# Fitting an antibody to the UPF0102 protein CH330_03740

An arginine on a helix, touched by both antibody chains, marks the binding site on UPF0102 protein CH330_03740 from Bacteria division WOR-3.

Target sequence: MNRKAVGQKGEQLACDFLKEKGYRILDRNHRSRLGEIDIVCNDSGAIVFVEVKTRTSNRFGLPAESVGPQKQKRLRRLAQEYLITHQLEQCDVRFDVLSIMLSSEPPAIEHIYGAF

Starting antibody Fv: VH: EVQLVESGGGLVQPGGSLRLSCAASGFTGSNQWMHWVRQAPGKGLEWVGAIYPPSGSTNYADSVKGRFTISADTSKNTAYLQMNSLRAEDTAVYYCARDIKSLFKGTLAYWGQGTLVTVSS VL: DIQMTQSPSSLSASVGDRVTITCRASQVIYYDIAWYQQKPGKAPKLLIYADDFLQSGVPSRFSGSGSGTDFTLTISSLQPEDFATYYCQQYENGRLTFGQGTKVEIK

That arginine is R76. Antibody residues are tagged HC (heavy chain) or LC (light chain), and untagged residues belong to the target. Numbering runs sequentially along each chain and follows no antibody scheme. All structures and binding changes here are computed, and none is measured. Each candidate is made from the running best, initially the starting design.

## LC F to N at position 53

Problem: LC F53, in CDR-L2, lies against R77 and Q80. What happens with a small, polar asparagine there?

Solution: Computed binding goes down. No reliable pose emerges, but the loss of nonpolar surface is a plausible cause.

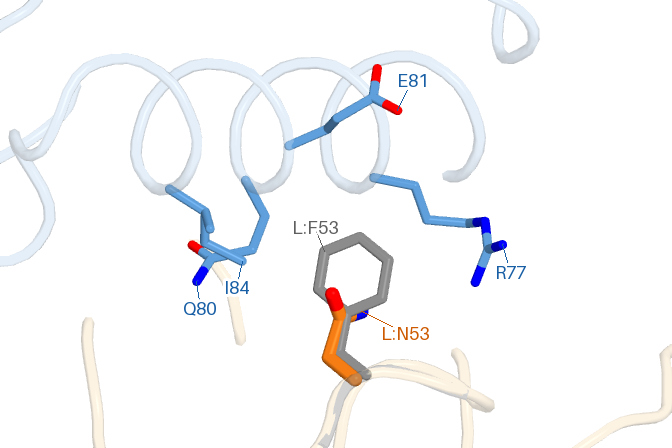
LC F to N at position 53, overlaid on the earlier pose, with the old side chain gray, the new one orange, and target R77, Q80, E81 and I84 blue. In every panel, a dashed line is a polar contact in that particular model; a bond that most other predictions lack is treated as absent in the text.

## LC D to W at position 32

Problem: LC D32, in CDR-L1, only grazes K73 and R76. How does tryptophan fare in its place?

Solution: The mutation is predicted to be deleterious, and its contacts are uncertain. It removes an acid near two basic residues, and the large ring may also crowd them.

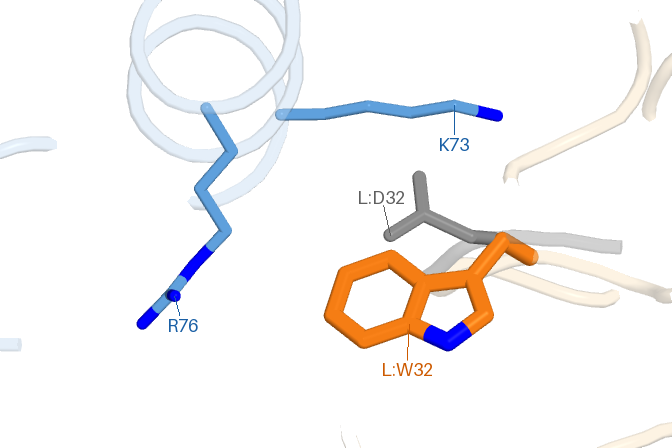
LC D to W at position 32, beside K73 and R76.

## HC F to I at position 104

Problem: HC F104, in CDR-H3, rests on R76 and Q80. What does isoleucine do here?

Solution: It is expected to reduce affinity. The pose is unresolved, though a branched side chain may cover the flat ends of arginine and glutamine less well than a ring.

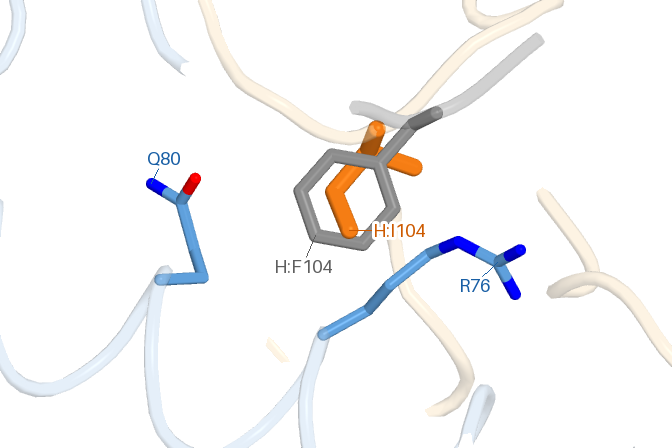
HC F to I at position 104, with R76 and Q80.

## LC F to V at position 53

Problem: What follows when valine replaces the LC F53 ring that meets R77 and Q80?

Solution: The mutation is predicted to be neutral and is not kept. Valine just brushes Q80, and LC Y49 stops packing against that residue. Compared with asparagine, this suggests that nonpolar character matters more here than the ring.

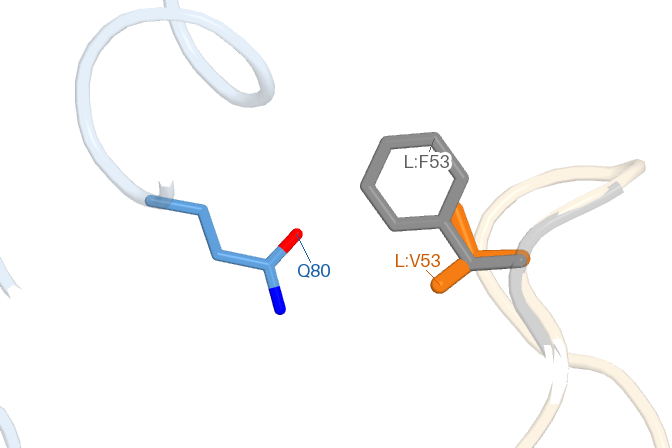
LC F to V at position 53 near Q80, with the old binder overlaid on the new pose.

## LC Y to V at position 49

Problem: The framework residue LC Y49 leans on Q80 and hydrogen-bonds to it. How does valine compare?

Solution: This candidate is predicted to bind more weakly and cannot be placed reliably. Valine is shorter and has no hydroxyl, so losing the bond to Q80 is a likely cost.

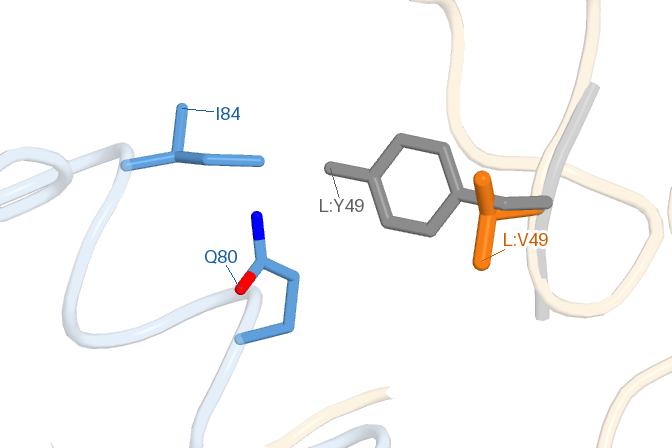
LC Y to V at position 49, overlaid on the earlier pose near Q80 and I84.

## LC Y to L at position 30

Problem: LC Y30, in CDR-L1, covers P69 and Q70. What is the effect of leucine?

Solution: Computed binding stays about level, and tyrosine remains. Leucine makes only a glancing contact with K73, so the original packing probably contributes little.

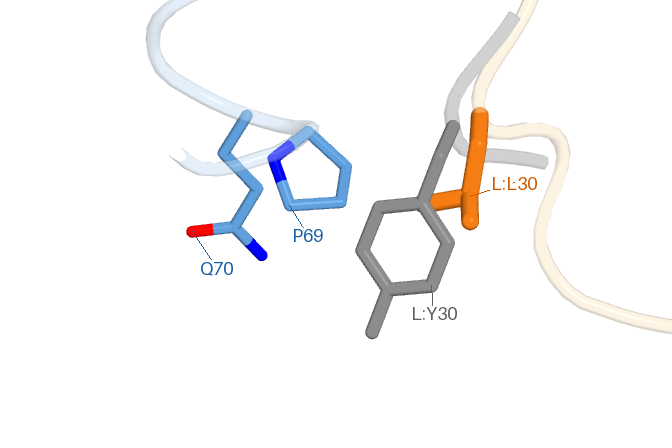
LC Y to L at position 30, with P69 and Q70.

## LC D to R at position 32

Problem: LC D32 sits at the fringe of K73 and R76. What if arginine reverses its charge?

Solution: The candidate comes out behind in the prediction, with no dependable pose. Repulsion is plausible, although arginine and tryptophan both add bulk and remove the acid, so size and charge cannot be separated.

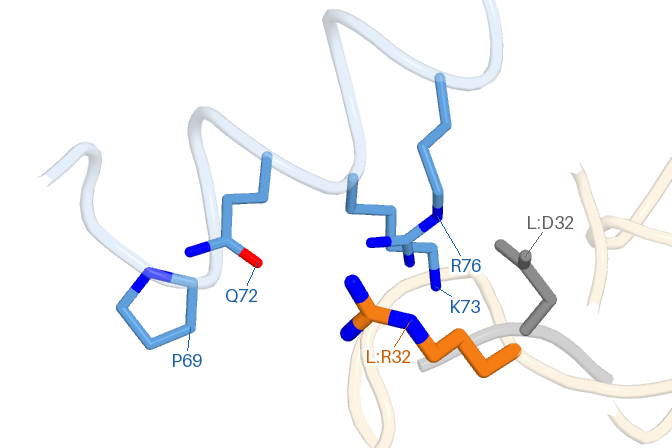
LC D to R at position 32, overlaid on the earlier pose among P69, Q72, K73 and R76.

## HC F to L at position 104

Problem: HC F104 contacts R76 and Q80. How does leucine, which branches farther from the backbone than isoleucine, perform?

Solution: Computed binding falls. The new contacts are unclear, but hydrophobicity alone appears insufficient at this position.

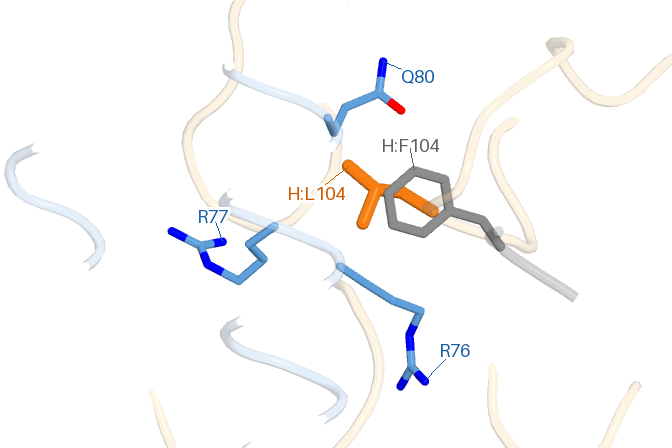
HC F to L at position 104, with R76, R77 and Q80.

## HC L to V at position 103

Problem: HC L103, in CDR-H3, nestles between helix residues R76, A79 and Q80 and strand residues V93 and F95. What does shortening it to valine do?

Solution: Predicted affinity is about the same, and the running best stands. Valine keeps R76, V93 and F95 while releasing A79 and Q80, perhaps preserving enough nonpolar contact.

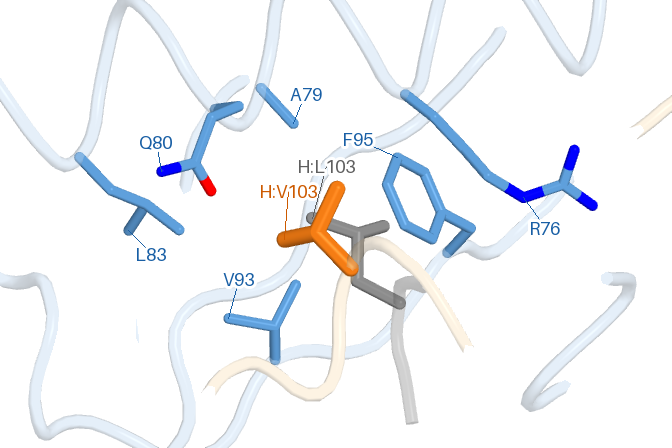
HC L to V at position 103, amid R76, A79, Q80, L83, V93 and F95.

## LC F to L at position 53

Problem: LC F53 lies along R77 and Q80. What happens when it becomes leucine?

Solution: The mutation is expected to enhance affinity and enters the running best. Leucine only skims Q80, while HC S102 gains a hydrogen bond to the V93 backbone. Given the asparagine and valine results, a medium-sized nonpolar residue may let the antibody settle more favorably.

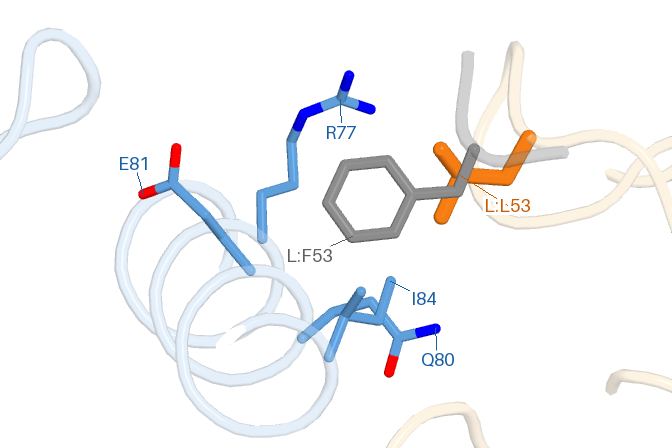
LC F to L at position 53, with R77, Q80, E81 and I84.

## HC F to D at position 104

Problem: HC F104 presses on Q80 and the positively charged R76. How does a negatively charged aspartate fare?

Solution: Computed binding drops sharply, and no trustworthy pose is found. Any charge attraction apparently fails to replace the ring's broad surface.

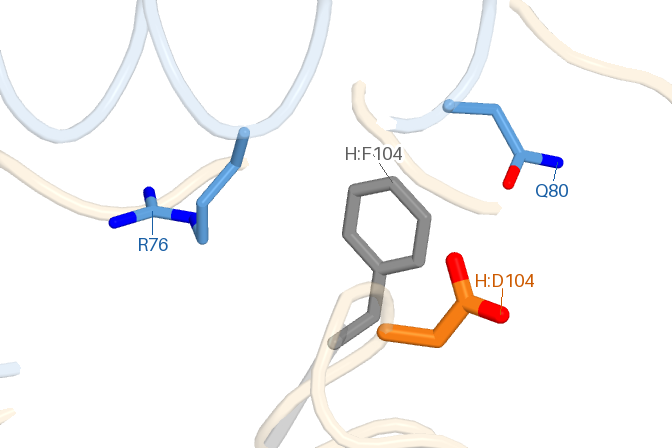
HC F to D at position 104, overlaid on the earlier pose beside R76 and Q80.

## LC Y to F at position 31

Problem: LC Y31, in CDR-L1, rests against R76 and hydrogen-bonds through its backbone to K73. What comes of removing its hydroxyl?

Solution: The mutation is predicted to be strongly deleterious, leaving the pose uncertain. The earlier contacts do not explain this, since phenylalanine retains both ring and backbone.

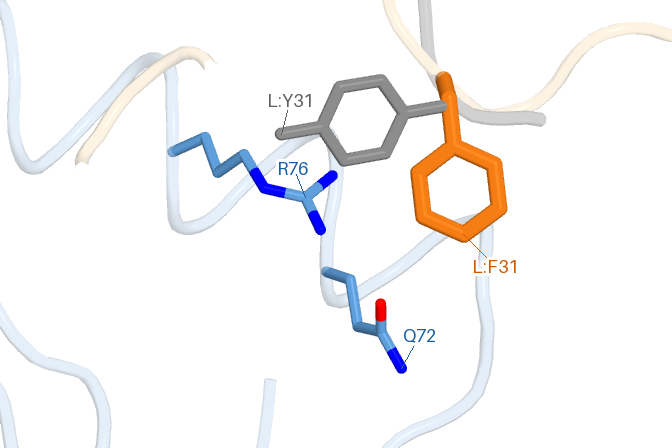
LC Y to F at position 31, near Q72 and R76.

## LC D to N at position 51

Problem: LC D51, in CDR-L2, forms a salt bridge with K73. What does the similarly shaped asparagine do?

Solution: The candidate is predicted to bind far more weakly. Its geometry is unsettled, but a neutral amide cannot form a salt bridge, which points to the charge as the important feature.

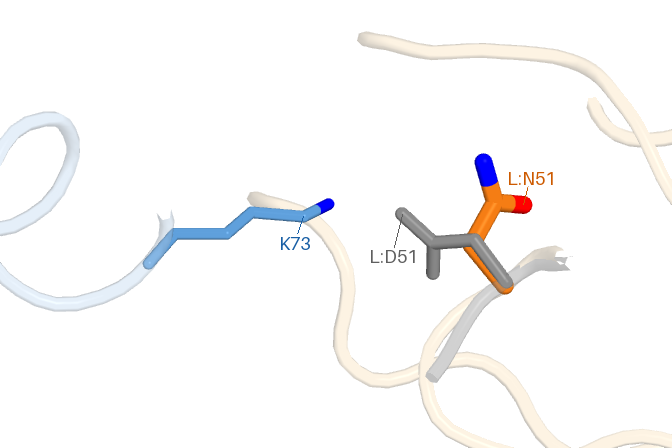
LC D to N at position 51, overlaid on the earlier pose next to K73.

## HC L to P at position 103

Problem: In the running best, HC L103 touches R76, A79, Q80 and F95. What happens with proline, whose ring restricts the backbone?

Solution: Computed binding goes up, and the mutation is carried forward. Proline keeps those partners and adds L83 and V93. HC K101 now lies against Q90 and hydrogen-bonds to its backbone, and HC F104 reaches R77. The HC S102 bond to V93 disappears, as does a salt bridge that LC D32 has been making with R76. Proline may hold the loop in a shape that better fits this largely nonpolar patch.

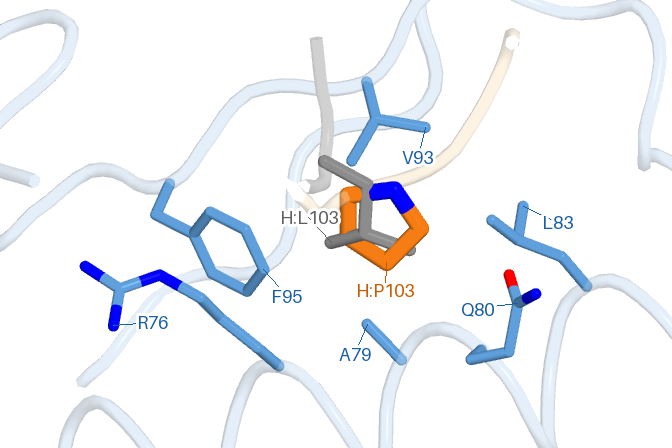
HC L to P at position 103, amid R76, A79, Q80, L83, V93 and F95.

## HC F to L at position 104, beside HC P103

Problem: With proline as its neighbor, HC F104 spans R76, R77 and Q80. How does leucine fare in this setting?

Solution: It comes out far behind in the prediction and yields no clear pose. The altered loop seems still to depend on the aromatic ring.

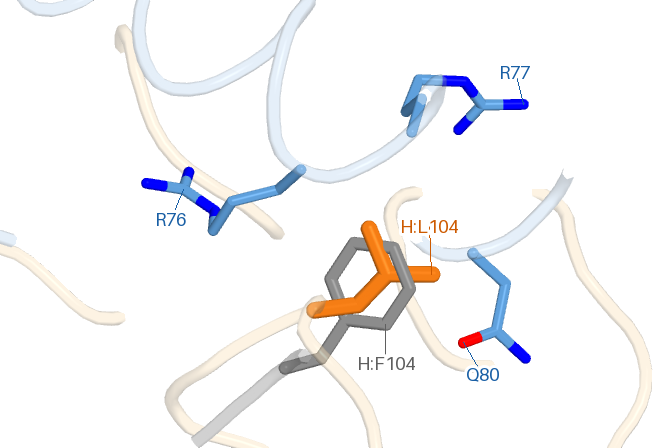
HC F to L at position 104, beside R76, R77 and Q80.

## HC A to G at position 109

Problem: HC A109, in CDR-H3, has no lasting contact with the target. What does removing its methyl group do?

Solution: The mutation is predicted to be beneficial and joins the running best. Glycine makes no persistent contact either, so the interface offers no explanation. An effect on loop conformation is possible.

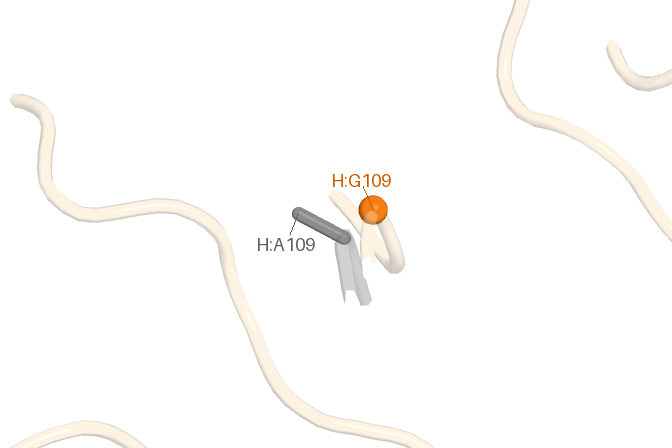
HC A to G at position 109, with no target residue close enough to draw.

## HC F to L at position 104, with HC G109

Problem: HC F104 still meets R76, R77 and Q80. What does leucine do once the loop also carries HC G109?

Solution: It is expected to reduce affinity greatly, so phenylalanine stays. Leucine touches the same residues, and hydrogen bonds appear from HC S102 to Q80 and from the HC P103 backbone to R76. However, HC K105 comes close to the like-charged R76, and LC Y30 leaves P69. These shifts may contribute, but the missing ring is what all the mutations at this position share.

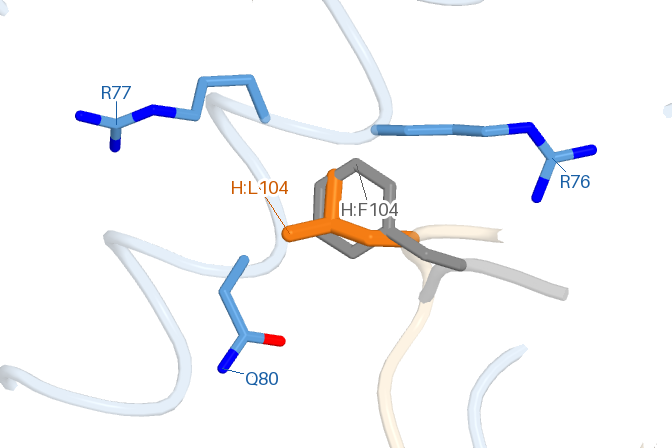
HC F to L at position 104, shown with R76, R77 and Q80.

## The final design

The overall best combines LC F to L at position 53, HC L to P at position 103 and HC A to G at position 109. It comes out far ahead of the start in the prediction, and its interface is modelled with moderate confidence.

Final sequence: VH: EVQLVESGGGLVQPGGSLRLSCAASGFTGSNQWMHWVRQAPGKGLEWVGAIYPPSGSTNYADSVKGRFTISADTSKNTAYLQMNSLRAEDTAVYYCARDIKSPFKGTLGYWGQGTLVTVSS VL: DIQMTQSPSSLSASVGDRVTITCRASQVIYYDIAWYQQKPGKAPKLLIYADDLLQSGVPSRFSGSGSGTDFTLTISSLQPEDFATYYCQQYENGRLTFGQGTKVEIK

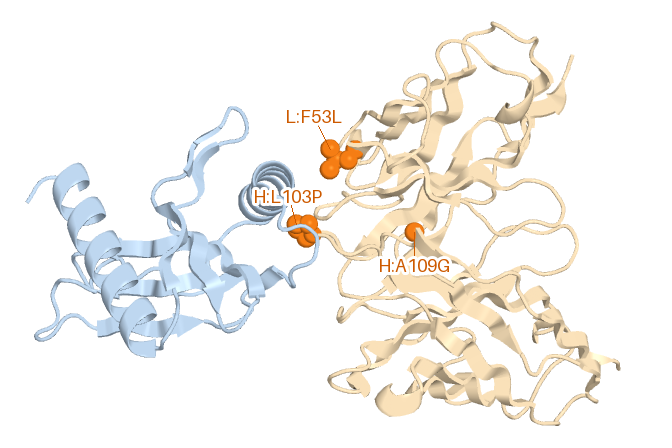
The whole final complex, with the target pale blue, the binder pale orange and side chains that differ from the start as orange spheres.

## What this target wants from a binder

In CDR-H3, the predictions favor a compact nonpolar residue, with HC P103 the best of those tried, against R76, A79, Q80, L83, V93 and F95. Beside it they favor the aromatic HC F104 across R76, R77 and Q80. In the final model, HC K101 extends the interface to Q90 and C91 and forms a salt bridge with D92.

On the light chain, the modelled interface pairs acids with the basic helix: LC D51 with K73, and the untested LC D52 with R77. The predictions also favor keeping LC Y31 against R76 and LC Y49 bonded to Q80, with leucine at LC position 53. LC position 30 tolerates leucine, and glycine is preferred at HC position 109 despite making no steady contact.

The predictions argue against aliphatic or acidic replacements for HC F104, neutralizing LC D51, removing the LC Y31 hydroxyl, shrinking LC Y49, putting polar asparagine at LC position 53, and swapping LC D32 for a bulky or positive residue.